# Side chain by side chain: a minibinder for a (2Fe-2S)-binding protein

The surface covered by this binder was a patchwork of helices and loops, with exposed aliphatic and aromatic side chains, a few charges, and stretches of backbone open to hydrogen bonding. It belongs to a (2Fe-2S)-binding protein from Hyphomicrobiales. Facing it was a helical minibinder of 92 residues.

Target sequence: MTIATKTLSLTINDKAVGPIDVPETMMMQDFLYEYLNLTGSRMGCGQGICHACTVVLEKADGSLEEMRTCITGAHWFAGRKVRTVEGQARRDANGAITALSPVQQAFIEHFSFQCGYCTPGFVTGATVLLDQLKRNPVRREALEEVISEALDRHICRCTGYVRYFEAVRDLALRTPGLVKA

Starting binder sequence: MSNREKVDRAVELVVKARKGELSEKEKLEAINILYDIEHSRENVEIVEKLVKKLKKRLSKEDVELVEEYYSYGGEPDAMSAIYALLYYVLKQ

Computed backbone of the complex, before any changes:
């Protein structure tokens, strides 16, 4: 049986990927894993519910969107800019990490994880939230609700999301411009 | 860097971190090695060797914490162990 393929080109973590022939029905998570060996996005439910598989879509206007890769085809991302958890840290020209992202550092410092399987998805979700807050700051009294809305879709069987919540709240409060006086 | 070299170097850096002796350059080196291990398809095997060596080098209290995360749910958990070690590196 011959599987139909289509040429795919996109940007992942600031690097041009493709052109490369990819099965038309391949999901983005499988593409990241099988073609690029990018394993940070995790298969959880496979049904779009748990959000362990998410990546950042960097839109043309520079804003960020969280995308579930287990239910979104690789070809949907053609010509688009994607950032996986591997691309969250700052790296030098040799690919060596020179700094963790503020979200990554906050999650580690707050001990937000146990098994760590869901952590890449929470990094993605929190990164997108902070971008949204940068663009549309909220009043202090609304902060906890906004964080809950962003994180409640992510499932962590080990710890619940409480420590992820605490890390994001602390980060939002100490980052200028995200929370109105 | 071979898997054996990653393990040996990571052990030395984590031990230094627990003594408060890790330089800023060594902190970045530790972060790089630990993230490389975490994202490796061989991460369970590498972490098993890493934890085994750390148990001989760390204080009783540090061993208990590493064991708690490595054995979460009664099964080896490479990801938890790596994040616990990153915590030691960052908190130093």
């Amino acid at each position: 049986m011959t599987i139909a393929t289509k040429t795919l080109s996109l940007t992942i973590n600031d690097k041009a990927v493709g052109p490369i022939d990819v099965p038309e029905t391949m999901m983005m998570q499988d593409f990241l894993y099988e073609y690029l060996n990018l394993t940070g996005s995790r298969m959880g439910c496979g049904q779009g519910i748990c959000h362990a598989c998410t990546v950042v879509l960097e839109k043309a206007d520079g804003s960020l969107e969280e995308m579930r890769t287990c239910i979104t085809g690789a070809h949907w991302f053609a010509g688009r800019k994607v950032r996986t958890v591997e691309g969250q840290a700052r790296r030098d020209a040799n690919g060596a990490i020179t700094a963790l992202s503020p979200v990554q550092q906050a999650f580690i410092e707050h001990f937000s994880f146990q098994c760590g399987y869901c952590t890449p998805g929470f990094v993605t979700g929190a990164t997108v939230l902070l971008d949204q807050l940068k663009r549309n700051p909220v009043r202090r009294e609304a902060l906890e609700e906004v964080i809950s809305e962003a994180l409640d879709r992510h499932i962590c069987r080990c710890t619940g999301y409480v420590r992820y919540f605490e890390a994001v709240r602390d980060l939002a409060l100490r980052t200028p411009g995200l929370v109105k006086a | 860097m071979s898997n054996r070299e990653k393990v040996d170097r990571a052990v030395e850096l984590v031990v230094k971190a627990r003594k408060g002796e890790l330089s800023e350059k060594e902190k970045l080196e530790a972060i790089n090695i630990l993230y490389d291990i975490e994202h490796s398809r061989e991460n369970v095997e590498i972490v098993e060797k890493l934890v085994k060596k750390l148990k001989k080098r760390l204080s009783k209290e540090d061993v208990e914490l590493v064991e708690e995360y490595y054995s979460y749910g009664g099964e080896p958990d490479a990801m938890s162990a790596i994040y616990a070690l990153l915590y030691y590196v960052l908190k130093q």

In the starting model, the binder's helix 2 lay along the target loop that carries A96, I97, T98 and L100. Helices 4 and 5 covered the target's I108 and its loop from F111 to Y117.

Every structure and outcome here was computed, and none was measured in an experiment. Each mutant carried one mutation and was compared with its parent, the best design up to that point. Mutated positions always belong to the binder.

## 1. A to S at position 78

Changing A to S at position 78, in helix 5, was predicted to be tolerated. Neither side chain made a lasting contact with the target, so the added hydroxyl had no evident partner there. Next door, the binder's M79 lost touch with target R42 at no apparent cost. The starting design remained the parent.

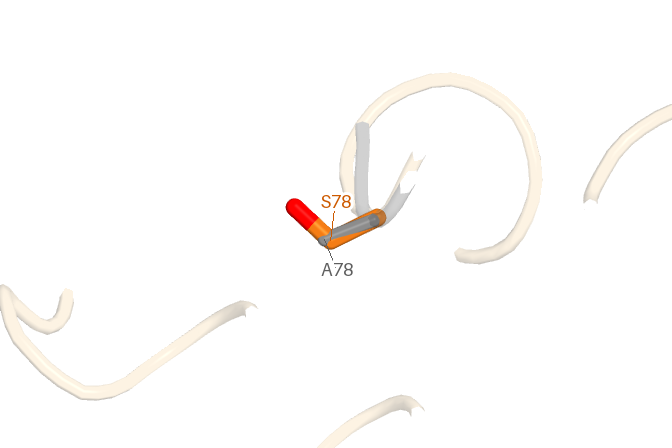
A to S at position 78, with the old side chain in gray and the new one in orange; target residues, blue in other close-ups, are too distant to appear. Each close-up shows one of several predicted models, with close polar atoms joined by dashes; the text counts only contacts that most of the models share.

## 2. I to Y at position 31

In helix 2, I to Y at position 31 was predicted to impair binding. The isoleucine had rested against target I97 and L100, forming a small aliphatic cluster. The tyrosine mutant could not be placed reliably on the target, so its contacts are unknown. A long, rigid ring with a polar tip may simply have been a poor fit for that space. The isoleucine stayed.

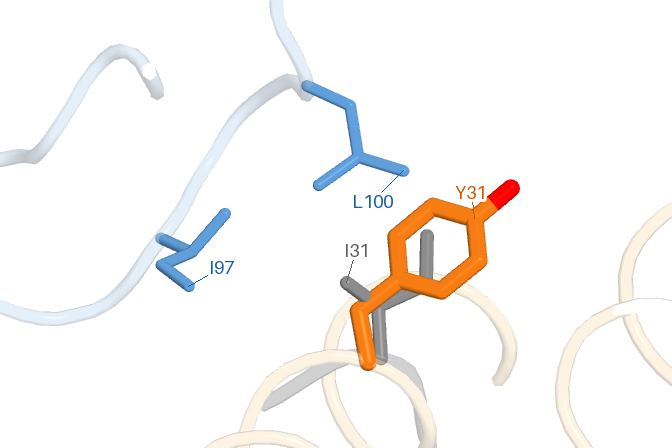
I to Y at position 31, beside target I97 and L100.

## 3. A to V at position 84

The mutation of A to V at position 84, in helix 5, was predicted to be advantageous. Alanine only grazed target F111 and F113, and so did valine, which leaves the gain without a clear explanation in the contacts. A little more nonpolar bulk near the aromatic rings is one possibility. This mutant became the parent.

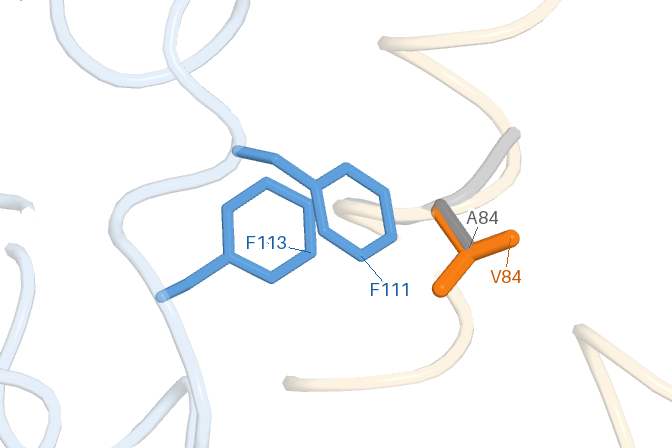
A to V at position 84, with target F111 and F113.

## 4. H to D at position 39

Predicted binding was essentially unchanged by H to D at position 39, in helix 2. The histidine had leaned against target E86 while its backbone formed a hydrogen bond with target T39. Aspartate instead brought a negative charge close to that same glutamate. Like charges would normally repel, and the contacts do not reveal why no penalty appeared. The parent kept its histidine.

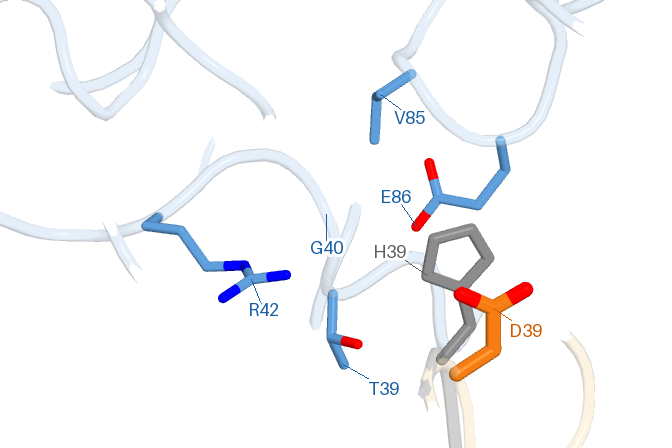
H to D at position 39, among target T39, G40, R42, V85 and E86.

## 5. N to F at position 32

Changing N to F at position 32, also in helix 2, was predicted to be severely damaging. The asparagine had sat against target A96 and I97 and made a hydrogen bond to the backbone of the latter. With phenylalanine, the model gave no dependable arrangement of the complex. The ring is much larger than an amide and cannot form that bond, and either difference could have mattered. The mutation was dropped.

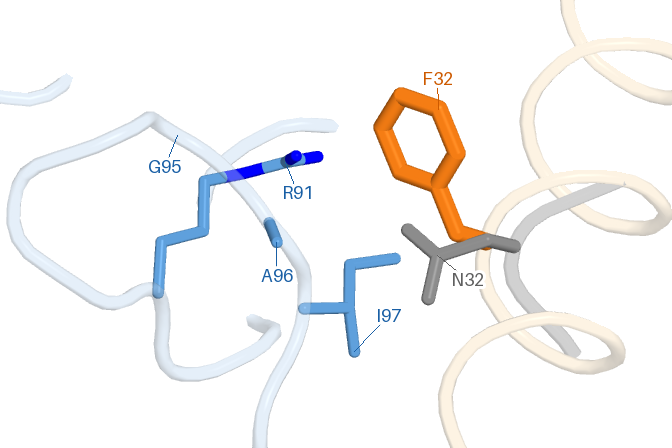
N to F at position 32, near target R91, G95, A96 and I97.

## 6. V to L at position 84

Back in helix 5, V to L at position 84 was predicted to be tolerated. Leucine settled against target F111, which valine had only brushed, but the binder's L65 lost its own contact with that ring. One nonpolar contact seems to have been traded for another. Valine was retained.

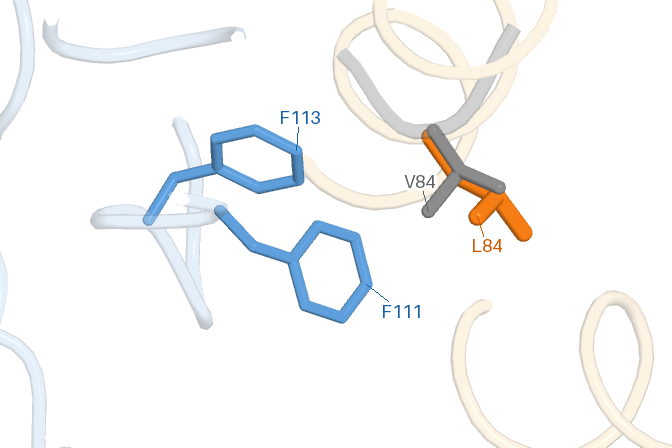
V to L at position 84, next to target F111 and F113.

## 7. N to V at position 32

The mutation of N to V at position 32 was predicted to impair binding greatly. Where asparagine had engaged target A96 and I97, the valine mutant had no trustworthy placement. Valine is close to asparagine in size, so bulk alone is an unlikely explanation. Like phenylalanine, it has no side-chain group to bond with the target backbone. The parent was unchanged.

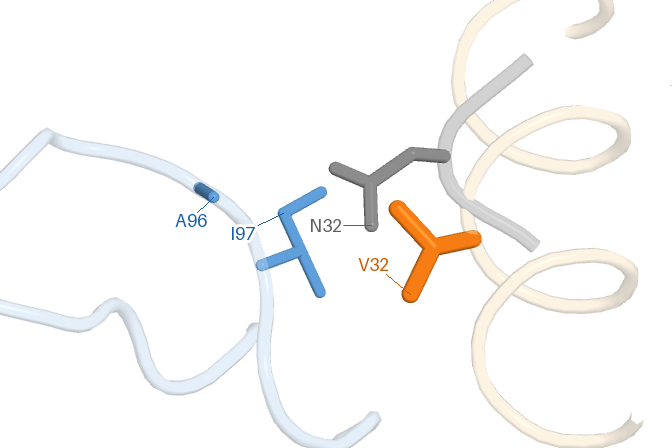
N to V at position 32, with target A96 and I97.

## 8. L to M at position 90

Near the end of helix 5, L to M at position 90 was predicted to be neutral. Leucine had touched target I108, and the longer methionine also reached target L100 and Q105. The wider reach brought no clear benefit, perhaps because holding a flexible side chain in place has a cost of its own. Leucine stayed.

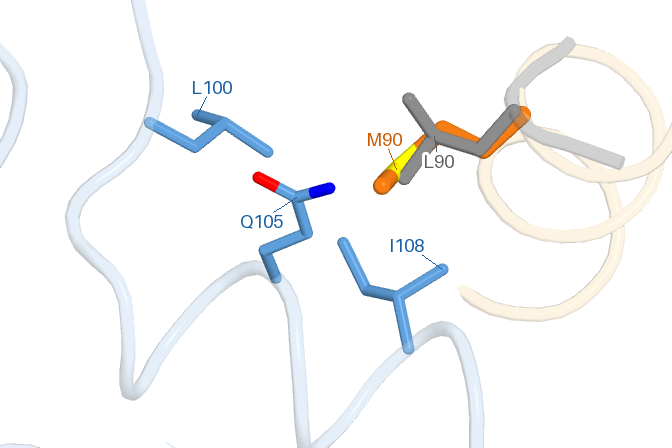
L to M at position 90, with target L100, Q105 and I108.

## 9. N to L at position 32

A large loss of binding was predicted for N to L at position 32. Once more, the complex was too uncertain for new contacts to be read. Leucine is a near match for asparagine in shape, but has methyl groups in place of the amide's oxygen and nitrogen. Together with the phenylalanine and valine results, this suggests that the hydrogen bond to the backbone of target I97 was the important feature. Asparagine was kept.

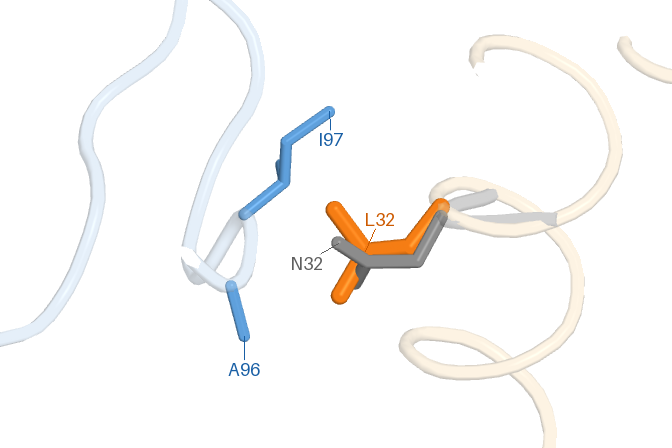
N to L at position 32, with the mutant superimposed on the earlier design's pose beside target A96 and I97.

## 10. L to V at position 65

In helix 4, L to V at position 65 was predicted to be tolerated. Leucine had lain against target F111, whereas the shorter valine hardly reached it. Elsewhere, the binder's Y83 picked up a contact with target I108. That may have compensated, or the leucine contact may have contributed little to begin with. The mutation was not carried forward.

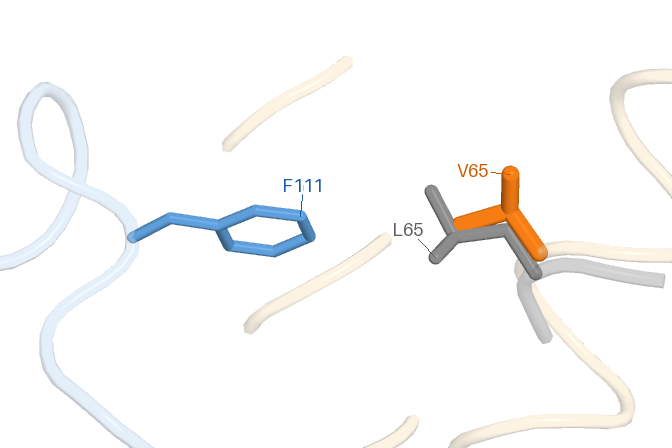
L to V at position 65, beside target F111.

## 11. D to G at position 77

Changing D to G at position 77, in helix 5, was predicted to improve binding greatly. The aspartate had touched target C115 in the starting design but had no consistent partner in the parent, and glycine only skimmed that cysteine.

The larger changes were in helix 2. The binder's Y35 gained hydrogen bonds to the backbone of target V85 and E86 and came to rest against the glutamate. Meanwhile, binder I31 parted from target I97, and binder E38 lost its salt bridge to target R42. Removing a charged side chain from beside the target loop may have let the binder seat itself differently, though the contacts do not establish the cause. This mutant, carrying V84 and G77, became the parent.

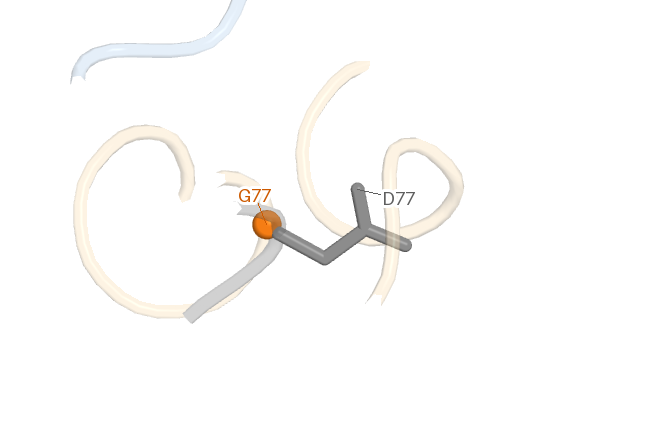
D to G at position 77, with no target residue near enough to be shown.

## 12. M to T at position 79

In the same helix, M to T at position 79 was predicted to be highly damaging. Methionine had stretched across target R42, G116, Y117 and P120, while the short, branched threonine reached only the glycine. Binder Y35 also lost its hydrogen bonds to the target backbone.

Some contacts returned, including the salt bridge from binder E38 to target R42, but they apparently could not make up for the space left unfilled. The parent kept methionine.

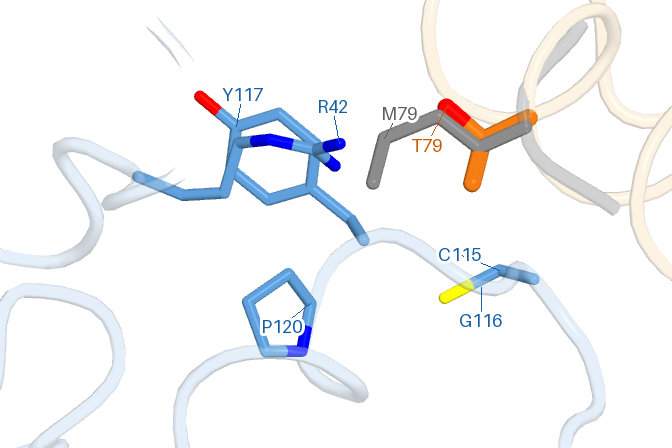
M to T at position 79, among target R42, C115, G116, Y117 and P120.

## 13. Y to F at position 35

The mutation of Y to F at position 35, in helix 2, was predicted to impair binding severely. The tyrosine had formed hydrogen bonds with target Q104 and the backbone of target V85 and E86, and nestled among neighbors that included target A89, I97 and L100. Phenylalanine held on to only the last two.

Helix 5 changed too: binder E75 lost its salt bridge to target R42, and binder P76 and M79 drew away from target C115 and P120, respectively. Since the mutation removed only a hydroxyl, that group probably helped to position this parent as a whole. Tyrosine stayed.

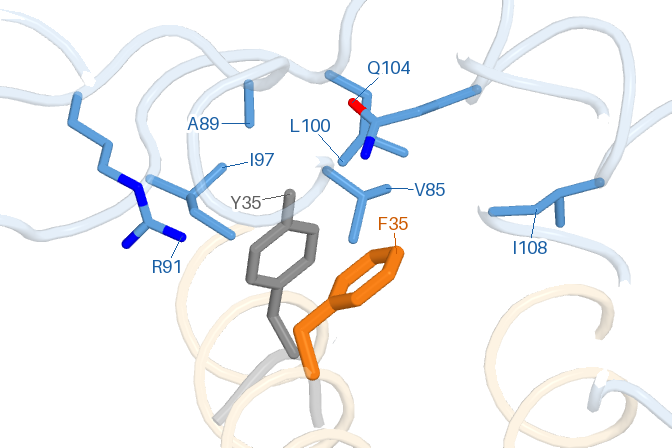
Y to F at position 35, surrounded by target V85, A89, R91, I97, L100, Q104 and I108.

## 14. M to W at position 79

Changing M to W at position 79 was predicted to be damaging, though less so than threonine. Tryptophan preserved the contacts with target R42, G116 and Y117 but missed target P120. The partners of target R42 were also reshuffled: its salt bridge passed from binder E75 to E38, and it gained a hydrogen bond with binder Y83.

Both replacements for methionine lost the proline contact, which suggests that a slender, flexible chain fitted where a short branch or a broad ring could not. The mutation was discarded.

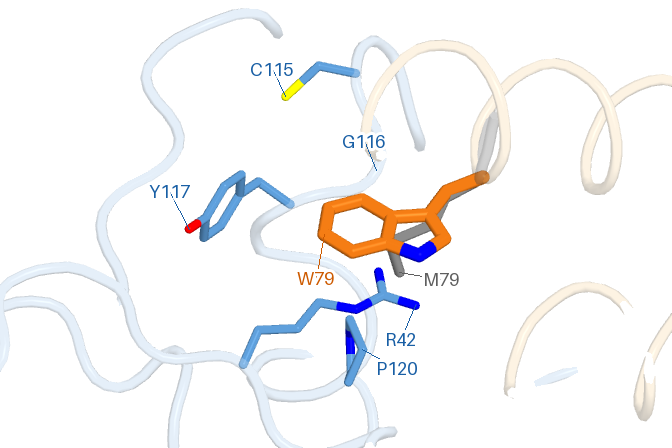
M to W at position 79, with target R42, C115, G116, Y117 and P120.

## 15. Y to M at position 83

Farther along helix 5, Y to M at position 83 was predicted to weaken binding sharply. Tyrosine had covered target F113, G116 and T119. Methionine stayed with the phenylalanine and met target I108, but left the glycine and threonine. Binder Y35 also lost its bond to the backbone of target E86 and its contact with target A89. The flat ring seems to have offered coverage that a thin chain could not. The parent stood.

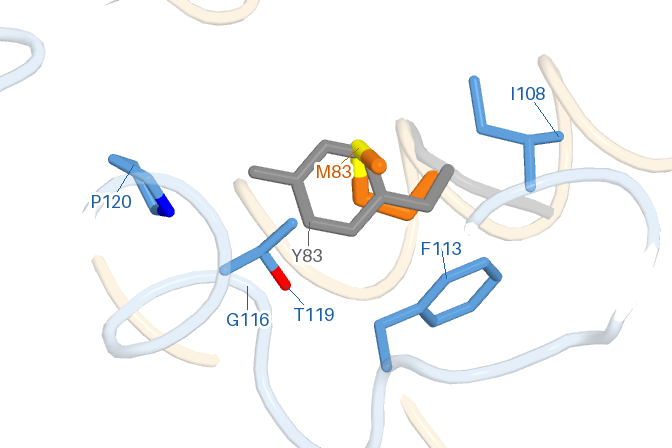
Y to M at position 83, near target I108, F113, G116, T119 and P120.

## 16. H to Y at position 39

In helix 2, H to Y at position 39 was predicted to improve binding. Tyrosine preserved the backbone hydrogen bond to target T39 and the contact with target E86, and extended onto target G40 and V85. The larger ring plausibly covered surface that neither histidine nor aspartate had used.

Binder I31 also regained target I97, while binder Y35 lost its backbone bonds to target V85 and E86 and no longer lay against the glutamate. Those bonds were evidently not required in every favorable model. This mutant became the parent.

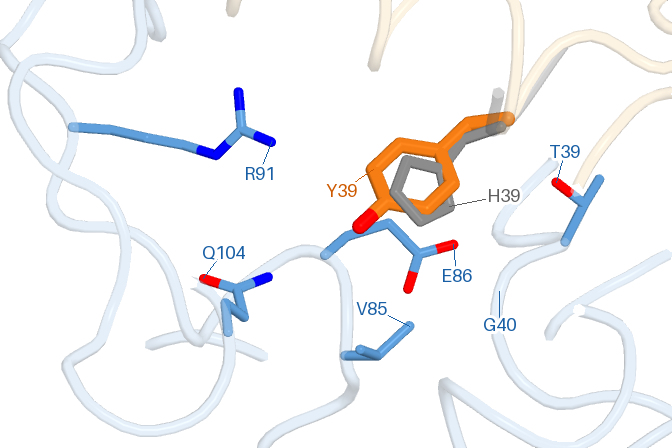
H to Y at position 39, among target T39, G40, V85, E86, R91 and Q104.

## 17. Y to R at position 83

The mutation of Y to R at position 83 was predicted to be strongly damaging. Arginine still met target F113 and T119 but lost target G116, and binder V84 slipped away from target F113. As with methionine, a flexible chain failed to reproduce the ring's coverage. Bringing a charge onto a largely nonpolar patch may have added to the cost. Tyrosine was retained.

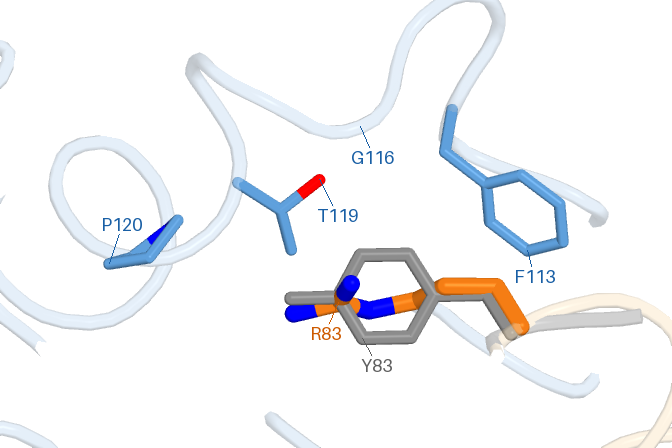
Y to R at position 83, with target F113, G116, T119 and P120.

## The resulting design

The best design of the series was mutant 16, which combined A to V at position 84, D to G at position 77 and H to Y at position 39. It was predicted to bind far better than the starting design, and its interface was modelled with confidence.

Final binder sequence: MSNREKVDRAVELVVKARKGELSEKEKLEAINILYDIEYSRENVEIVEKLVKKLKKRLSKEDVELVEEYYSYGGEPGAMSAIYVLLYYVLKQ

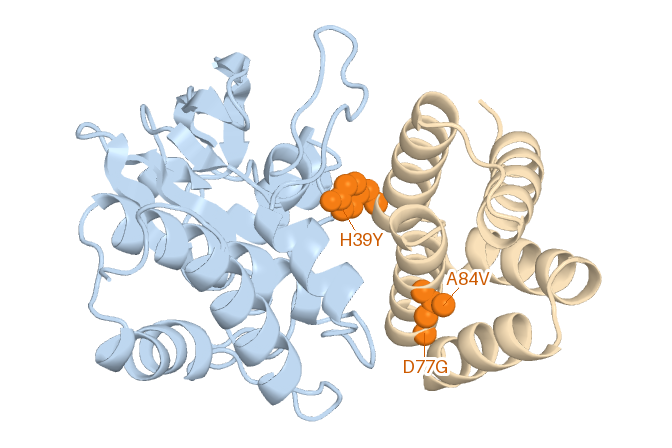
The final complex, with the target in pale blue, the binder in pale orange and the side chains that differ from the start as orange spheres.

## What this target wants from a binder

Along helix 2, the predictions favored nonpolar contact combined with well-placed polar groups. Position 31 preferred isoleucine to tyrosine beside target I97 and L100. Position 32 preferred asparagine, whose amide can bond to the target backbone. Tyrosine was favored at position 39, where it spread over target G40, V85 and E86. It was also favored at position 35, although its hydrogen bonds there came and went between models.

Along helix 5, the predictions favored a long, flexible methionine at position 79, reaching target Y117 and P120, and a tyrosine ring at position 83 over target F113, G116 and T119. Glycine did much better than aspartate at position 77. A modest aliphatic side chain, valine or leucine, suited position 84 near target F111. The conservative mutations tried at positions 65, 78 and 90 made little difference.

The predictions argued against nonpolar replacements at position 32, a bulky ring at 31, removal of the hydroxyl at 35, a short or very broad side chain at 79, and a flexible chain in place of the ring at 83.